Engineer: A tyrosine sits on a strand of our target, a DUF4130 domain-containing protein from Eubacteriales, facing a 72-residue minibinder.

The target sequence is: MIYIYDGTWDCFLTAIHHYYYDKQDVSNIESVLCYEPNLIDEYRTITTDVVKAKAVEEAMLHKISSESLENLQKCFFSEIEGREMWILKYIRLGFKIGSRIDSMLGDKTVLDVLIPARKVGIECHRMLGLLRFELLEGSIYYAKIQPDHNIISFISPHFKNRFADQNWIIHDTKRKIASLYNTKKMLLSYMDLSNIPELHSEELKFQALWKNYYKHIAIKNRINPKLQKNFMPKRYWKNLTEKKPD

The starting binder is: MSEEERRIVRRFRRLLRQMPPLYRQMAEYFDDEDLAAFLQNLRELYKKYGRKGLRIFFPEEFAREVERFLEE

The predicted pose of the binder on its target:
Amino acid sequence: MIYIYDGTWDCFLTAIHHYYYDKQDVSNIESVLCYEPNLIDEYRTITTDVVKAKAVEEAMLHKISSESLENLQKCFFSEIEGREMWILKYIRLGFKIGSRIDSMLGDKTVLDVLIPARKVGIECHRMLGLLRFELLEGSIYYAKIQPDHNIISFISPHFKNRFADQNWIIHDTKRKIASLYNTKKMLLSYMDLSNIPELHSEELKFQALWKNYYKHIAIKNRINPKLQKNFMPKRYWKNLTEKKPD
Amino acid sequence: MSEEERRIVRRFRRLLRQMPPLYRQMAEYFDDEDLAAFLQNLRELYKKYGRKGLRIFFPEEFAREVERFLEE
């Protein structure tokens, strides 16, 4: 049986819940983004259940550790092929031995998660120092990134804290997602500028586009409390980073 | 905001809820005034660039759904 999930953290955690409670022989967990259907394999499409996802996340926090949860999240957002089963094996071991898993730095099951998590952490740290904003008309700062890993959710809170009084956009053009901040709200959005060539070739049109966007988005000075409470990615914050495949 | 405007925003929110998780999260994150503002931005992009303008924030499949919504 292959579990197919929508590519989001919450849907993946929901798949982990089904693994434990439905007693099916699960050979793989695959994202719809990477999945090629065929007539031979047996599949189960997992529908996100936020209650089940929260239950798994709380169990990871209470039965394993916050350090393990952070590493598992970074491993997931590394987007390295095969990470889903590496994470499942880590969670299985962590539920057996608890926080002792944090000291098992030589174990293969642990290293399969820590190595991708470290790669993500290194890229995040590098990006915090290398990211360059271009000032657009209308006082909007724009930065383009093309990271190896899906790091936008990990770096965006840093820039919200550092540039709390400025409008900015961080655009991952590889993944076609952007983090948008208007001094009050931060959100993730799909963003693809490739289909308007004249916009890219004319600075004035590019700046007018973002001025109009921020004009309408900033009409209300509202803050999403779920997205502002800490530097640690919360379930809802991480869910805003995922998109459906084409 | 008029009652008609609220009805249009509610219809748009329902459309977003039928889309991938990022749009469903947007539908819950924005109140009616925020969604009205986003919808107005989409109307202006559509007027200026057609469907290509909607493609900034929506993959083609969903840009067609938004286009149909805007043309109602």
């Amino acid at each position: 049986m292959i579990y197919i999930y929508d590519g989001t953290w919450d849907c993946f955690l929901t798949a982990i819940h089904h693994y434990y409670y439905d007693k099916q022989d699960v050979s793989n967990i695959e994202s719809v983004l990477c999945y090629e259907p065929n007539l031979i394999d047996e599949y189960r499409t997992i529908t996100t259940d936020v209650v089940k996802a929260k239950a798994v996340e709380e169990a990871m926090l209470h039965k394993i550790s916050s350090e393990s949860l952070e590493n598992l999240q970074k491993c997931f957002f590394s987007e390295i092929e095969g990470r889903e089963m590496w994470i499942l094996k880590y969670i299985r071991l962590g539920f057996k031995i608890g926080s002792r898993i944090d000291s098992m730095l030589g174990d293969k099951t642990v290293l399969d998660v820590l190595i991708p998590a470290r790669k993500v952490g290194i890229e995040c740290h590098r990006m915090l120092g290398l990211l360059r904003f271009e000032l657009l008309e209308g006082s909007i700062y724009y930065a383009k990134i093309q990271p190896d890993h899906n790091i936008i959710s990990f770096i965006s809170p840093h820039f919200k804290n550092r540039f709390a009084d400025q409008n900015w956009i961080i655009h991952d053009t590889k993944r076609k997602i952007a983090s948008l901040y208007n001094t009050k709200k931060m959100l993730l959005s799909y963003m693809d500028l490739s289909n308007i060539p004249e916009l890219h070739s004319e600075e004035l049109k590019f700046q007018a586009l973002w001025k109009n966007y921020y004009k309408h988005i900033a009409i209300k000075n509202r803050i999403n409390p779920k997205l502002q409470k800490n530097f640690m990615p919360k379930r809802y914050w991480k869910n805003l980073t995922e998109k459906k495949p084409d | 905001m008029s009652e008609e405007e609220r009805r249009i925003v509610r219809r748009f929110r329902r459309l977003l809820r039928q889309m991938p998780p990022l749009y469903r999260q947007m539908a819950e994150y924005f109140d009616d005034e925020d969604l009205a503002a986003f919808l107005q931005n989409l109307r202006e992009l559509y007027k200026k660039y057609g469907r290509k303008g909607l493609r900034i924030f929506f993959p083609e499949e969903f840009a067609r759904e938004v286009e149909r919504f805007l043309e109602e």

How do they meet?

Analyst: That tyrosine is target Y190, and binder L22 and P59 rest against it. Other binder residues reach the target's loops and helices. All structures and binding effects here are computed estimates that only experiments could confirm.

Engineer: Are the binder mutations L22F and Y29N together expected to enhance or reduce affinity?

Analyst: They are expected to reduce it. In the binder's second helix, L22 lies against target L188, S189 and Y190, whereas phenylalanine only grazes I177, L188 and S189. Asparagine loses the tyrosine's contacts with target K185 and N224. The pose shifts, separating binder F30 and F57 from target I217 and Y213. The rigid ring may fit the strands poorly, but neither mutation is isolated.

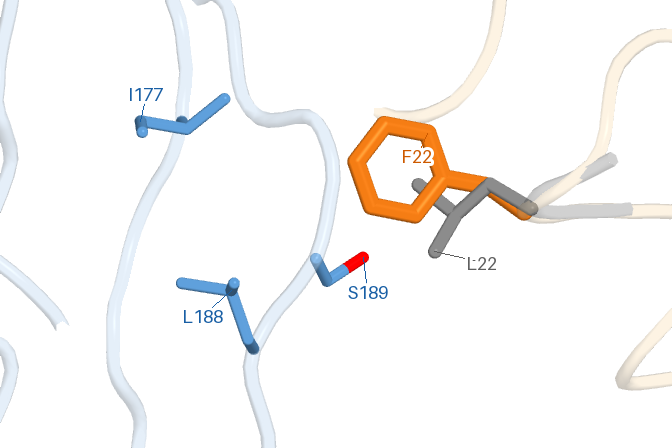
L22F near target I177, L188 and S189, with the old binder laid onto the new pose, the old side chain gray, the new one orange and target residues blue. These views use one predicted model apiece and draw its polar contacts as dashes; the text counts only contacts that most of the models share.

Engineer: Is the variant with E33R and A37M expected to bind less well than the best design so far?

Analyst: Yes, weaker binding is predicted. Both mutations lie in the third helix. Position 33 has no steady target contact either way, and methionine meets target H216 as alanine does. The binder shifts, bringing its P21 onto target D6 and taking its I56 off target L193. The local contacts don't explain the decline.

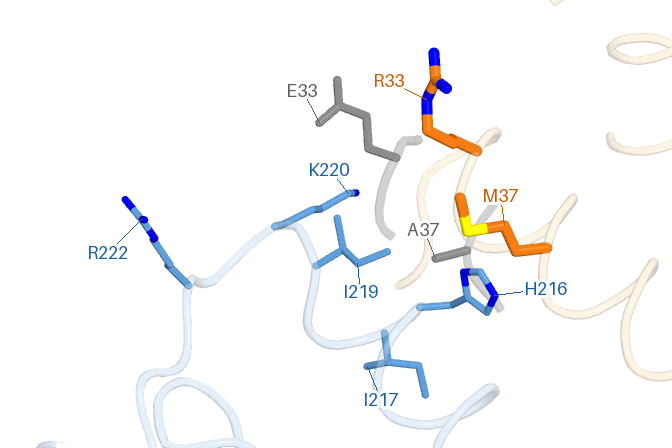
A37M and E33R with target H216, I217 and K220.

Engineer: Could Y23H with Q40R boost binding?

Analyst: Yes, a boost is predicted, and both carry forward. In the second helix, histidine settles against target Y190, which the larger tyrosine only brushes. In the third, arginine just reaches target H216, where glutamine has no steady partner. The pose shifts so that target D6 meets binder P21 and forms a salt bridge with binder R24. The smaller ring may allow closer seating, though the credit belongs to the pair.

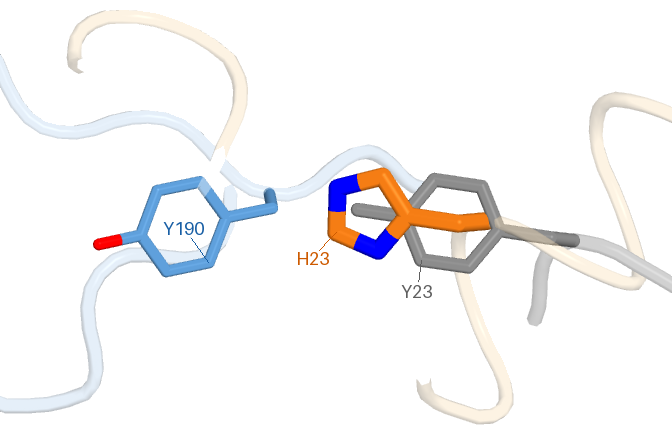
Y23H beside target Y190.

Engineer: Is D34E neutral as far as binding goes?

Analyst: No, it is predicted to be beneficial, and it joins the best design so far. This third-helix aspartate only skims target H216, while glutamate lightly touches K185, I217, K220 and N221. One extra methylene plausibly brings the negative charge nearer those two lysines.

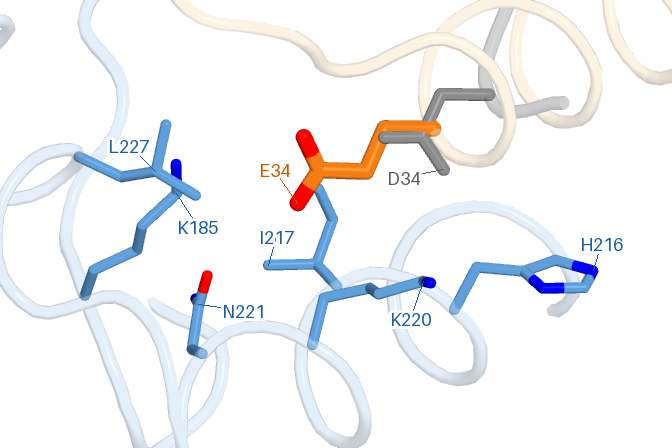
D34E among target K185, H216, I217, K220 and N221.

Engineer: Is the F58I variant predicted to bind less or more tightly than the best design so far?

Analyst: About equally, by prediction, so F58 stays. Either side chain at this loop position only brushes target Y190, suggesting the ring is dispensable. Binder L45 and Y49 lose contact with target L209 and I196, at no evident net cost.

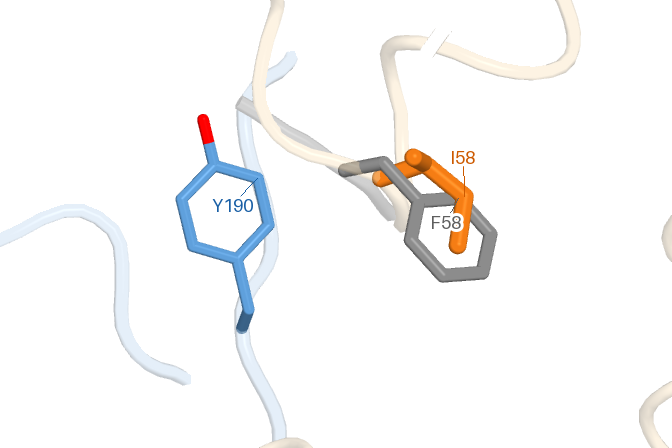
F58I beside target Y190.

Engineer: Is F57W with F58L expected to raise or lower affinity?

Analyst: It is expected to lower it sharply. In the fourth helix, F57 nestles against target L209 and W210. Tryptophan keeps W210 but trades L209 for L180 and M191, while leucine at 58 still grazes target Y190. Binder L22 loses target Y190, and binder I56 loses target L193. The larger ring may disturb the surrounding fit, but the leucine could also be responsible.

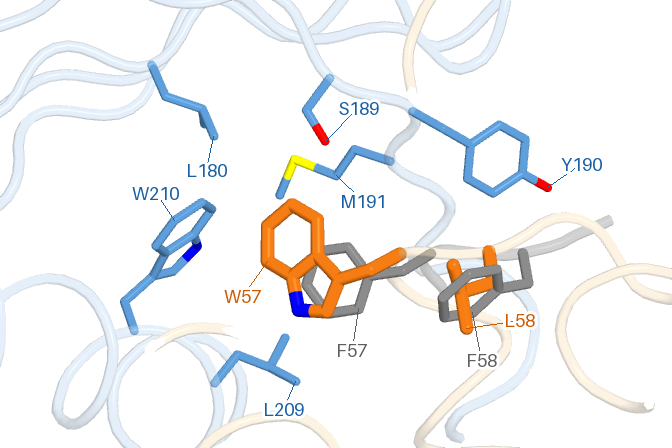
F57W and F58L with target L180, Y190, M191, L209 and W210.

Engineer: Would the E33Q variant be expected to bind less well?

Analyst: No, comparable binding is expected, and E33 stays. In the best design so far, this glutamate forms a salt bridge with target K220, whereas uncharged glutamine has no lasting contact. The bridge seems to add little, perhaps because water competes for both charges.

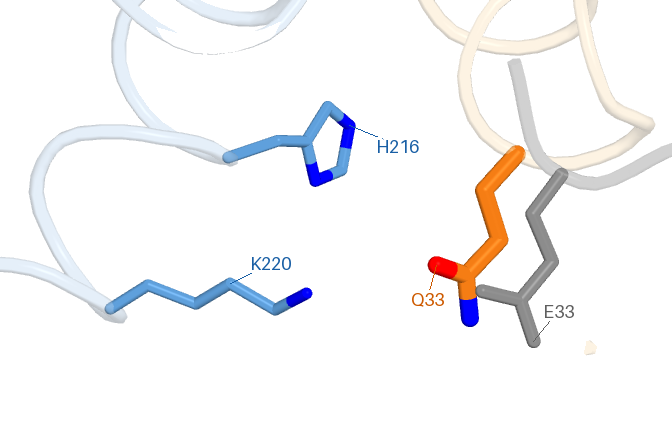
E33Q near target H216 and K220.

Engineer: Could I56W strengthen binding?

Analyst: No, it is predicted to weaken binding greatly. In the fourth helix, I56 makes a backbone-to-backbone hydrogen bond with target D192 and tucks against L193, I196 and L209. Tryptophan keeps the bond but, of those three, only I196. The pose shifts, and binder F30 and Y49 come away from target L187 and I196. The ring is probably too bulky for this hydrophobic cluster.

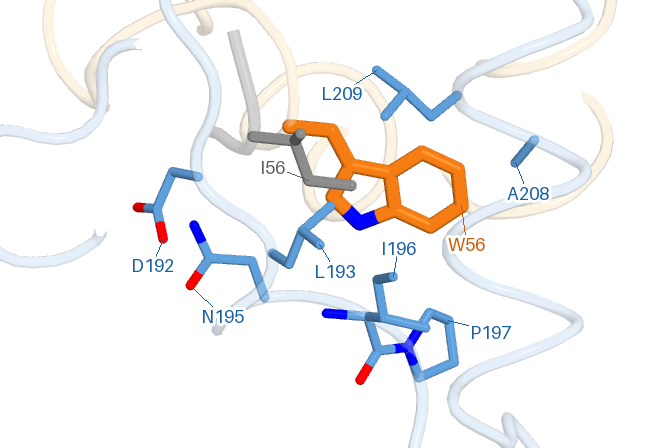
I56W with target D192, L193, I196 and L209.

Engineer: Is Y29K a neutral mutation?

Analyst: Yes, it is computed to be roughly neutral, so Y29 remains. The tyrosine lies against target K185 and L187. Lysine holds neither, and the bridge from binder E33 to target K220 also goes. The contacts don't explain why these losses are tolerated.

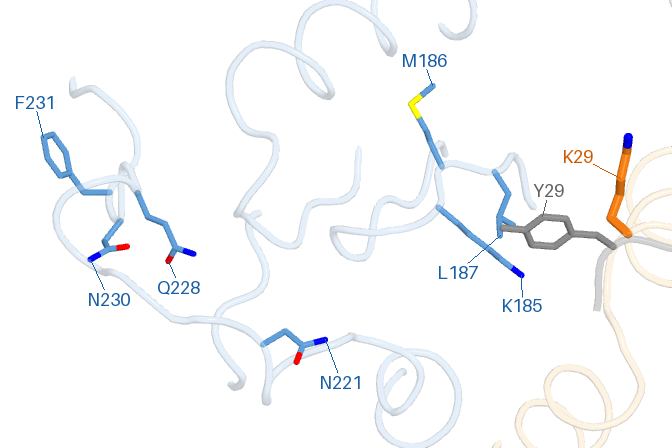
Y29K near target K185, M186 and L187.

Engineer: Is the I56K variant expected to bind less or more tightly?

Analyst: Far less tightly, the prediction says. Isoleucine has its backbone bond to target D192 and its hydrophobic neighbors, but with lysine no reliable pose emerges, so the new contacts are unknown. A plausible cause is the cost of burying a charge among target L193, I196 and L209.

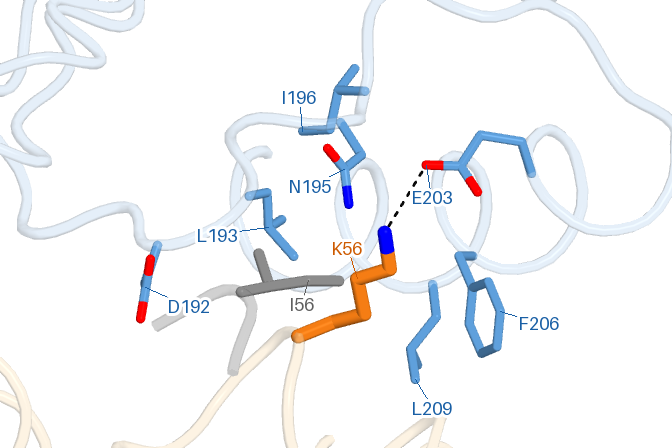
I56K with target D192, L193, I196 and L209.

Engineer: Should we expect F30L with K48R to enhance or reduce affinity?

Analyst: The pair is expected to enhance it, and both carry forward. In a binder loop, F30 touches target L187, Y213 and I217, while leucine keeps only L187. Position 48, in the third helix, has no steady target contact before or after, and binder E33 loses its bridge to target K220. A smaller residue at 30 might let its neighbors settle, but these contacts don't account for the gain.

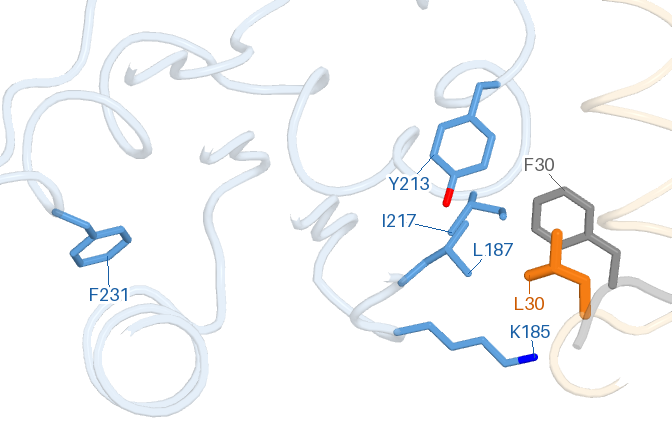
F30L near target L187, Y213 and I217.

Engineer: Would the variant with Y29W and F38M be expected to bind less well than that design?

Analyst: Yes, weaker binding is predicted. Binder Y29 now rests on target K185 and L187, with a backbone hydrogen bond to K185 and another bond to the backbone of M186. Tryptophan merely skims K185 and M186, and the pose shifts. Position 38, in the third helix, has no steady target contact either way. Losing the tyrosine's bonds may matter, though methionine could also alter the binder's own packing.

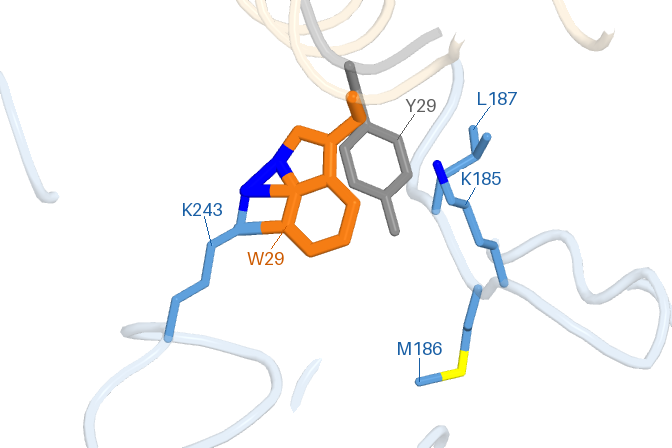
Y29W beside target K185, M186 and L187.

Engineer: Could L30Q with F58M improve binding?

Analyst: No, a large drop is predicted. Glutamine only brushes target L187 and Y213, where leucine sits firmly on L187. Methionine, like phenylalanine, grazes target Y190. In the shifted pose, binder L22 and N41 gain target S189 and Y213, but binder Y29 loses its packing on target K185 and L187 and its bond to M186. A polar residue may unsettle this patch, although F58M could contribute.

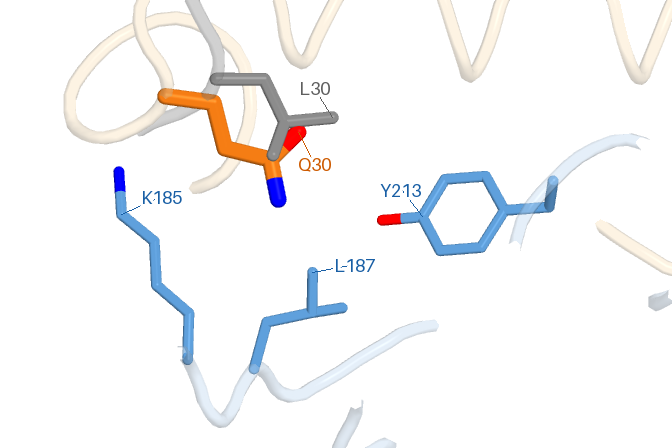
L30Q with target K185, L187 and Y213.

Engineer: Is L45S neutral for binding?

Analyst: No, it is predicted to be detrimental. From the third helix, leucine covers target A208 and L209, while serine reaches only L209. A small polar side chain presumably shields less of that hydrophobic helix surface.

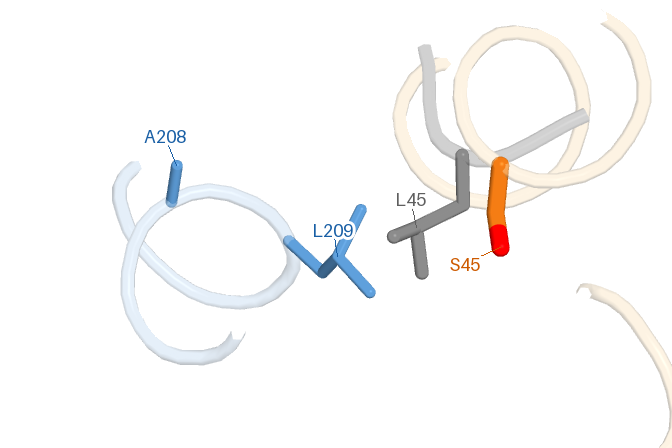
L45S beside target A208 and L209.

Engineer: Is the variant with E34M and F58L predicted to bind less or more tightly than the best design so far?

Analyst: Much less tightly, as modelled. Binder E34 now lies against target K185 and I217 and forms a salt bridge with K185. Methionine meets target H216 and I217 but has no charge to pair. Leucine at 58 keeps the faint touch on target Y190. The lost bridge is a plausible cause, yet both variants containing F58L fare far worse, and it never appears alone.

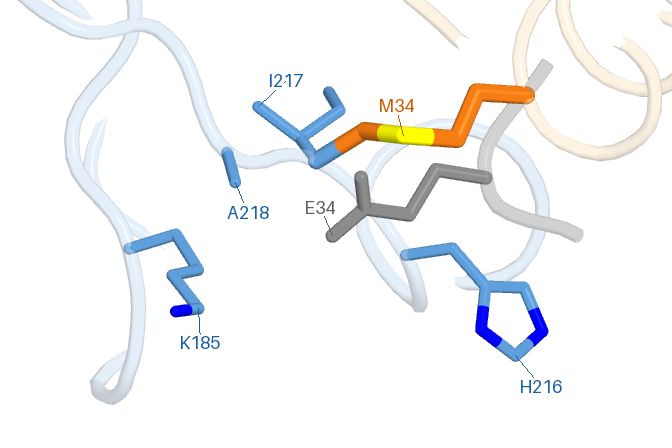
E34M among target K185, H216 and I217.

Engineer: Which design is best overall?

Analyst: The one carrying Y23H, F30L, D34E, Q40R and K48R. It is predicted to bind far better than the start, with a confidently modelled interface.

Its sequence is: MSEEERRIVRRFRRLLRQMPPLHRQMAEYLDDEELAAFLRNLRELYKRYGRKGLRIFFPEEFAREVERFLEE

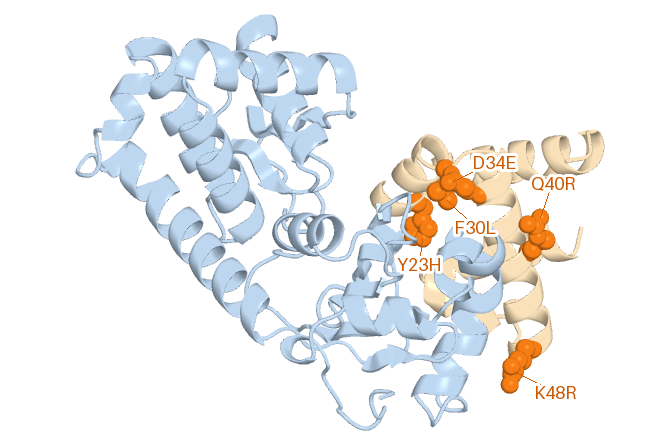
The whole final complex, with the target pale blue, the binder pale orange and side chains that differ from the start as orange spheres.

Engineer: What does this target want from a binder?

Analyst: The predictions favor hydrophobic side chains of fitting size. Binder I56 meets target I196 and L209 while its backbone bonds to D192, binder L45 covers target A208 and L209, and binder F57 meets target W210. Along the strands, binder L22, H23 and P59 gather at target Y190, and binder L30 rests on target L187.

Among polar contacts, they favor glutamate at binder position 34, reaching target K185, and the best design also pairs binder R24 with target D6. Binder Y29 bonds to target K185 and M186, although lysine is tolerated there in an earlier design. The charge at binder position 33 seems dispensable.

They disfavor tryptophan or lysine at binder position 56 and serine at 45. Less certainly, since these mutations come in pairs, they argue against larger aromatic side chains at 22, 29 and 57, glutamine at 30, methionine at 34 and leucine at 58.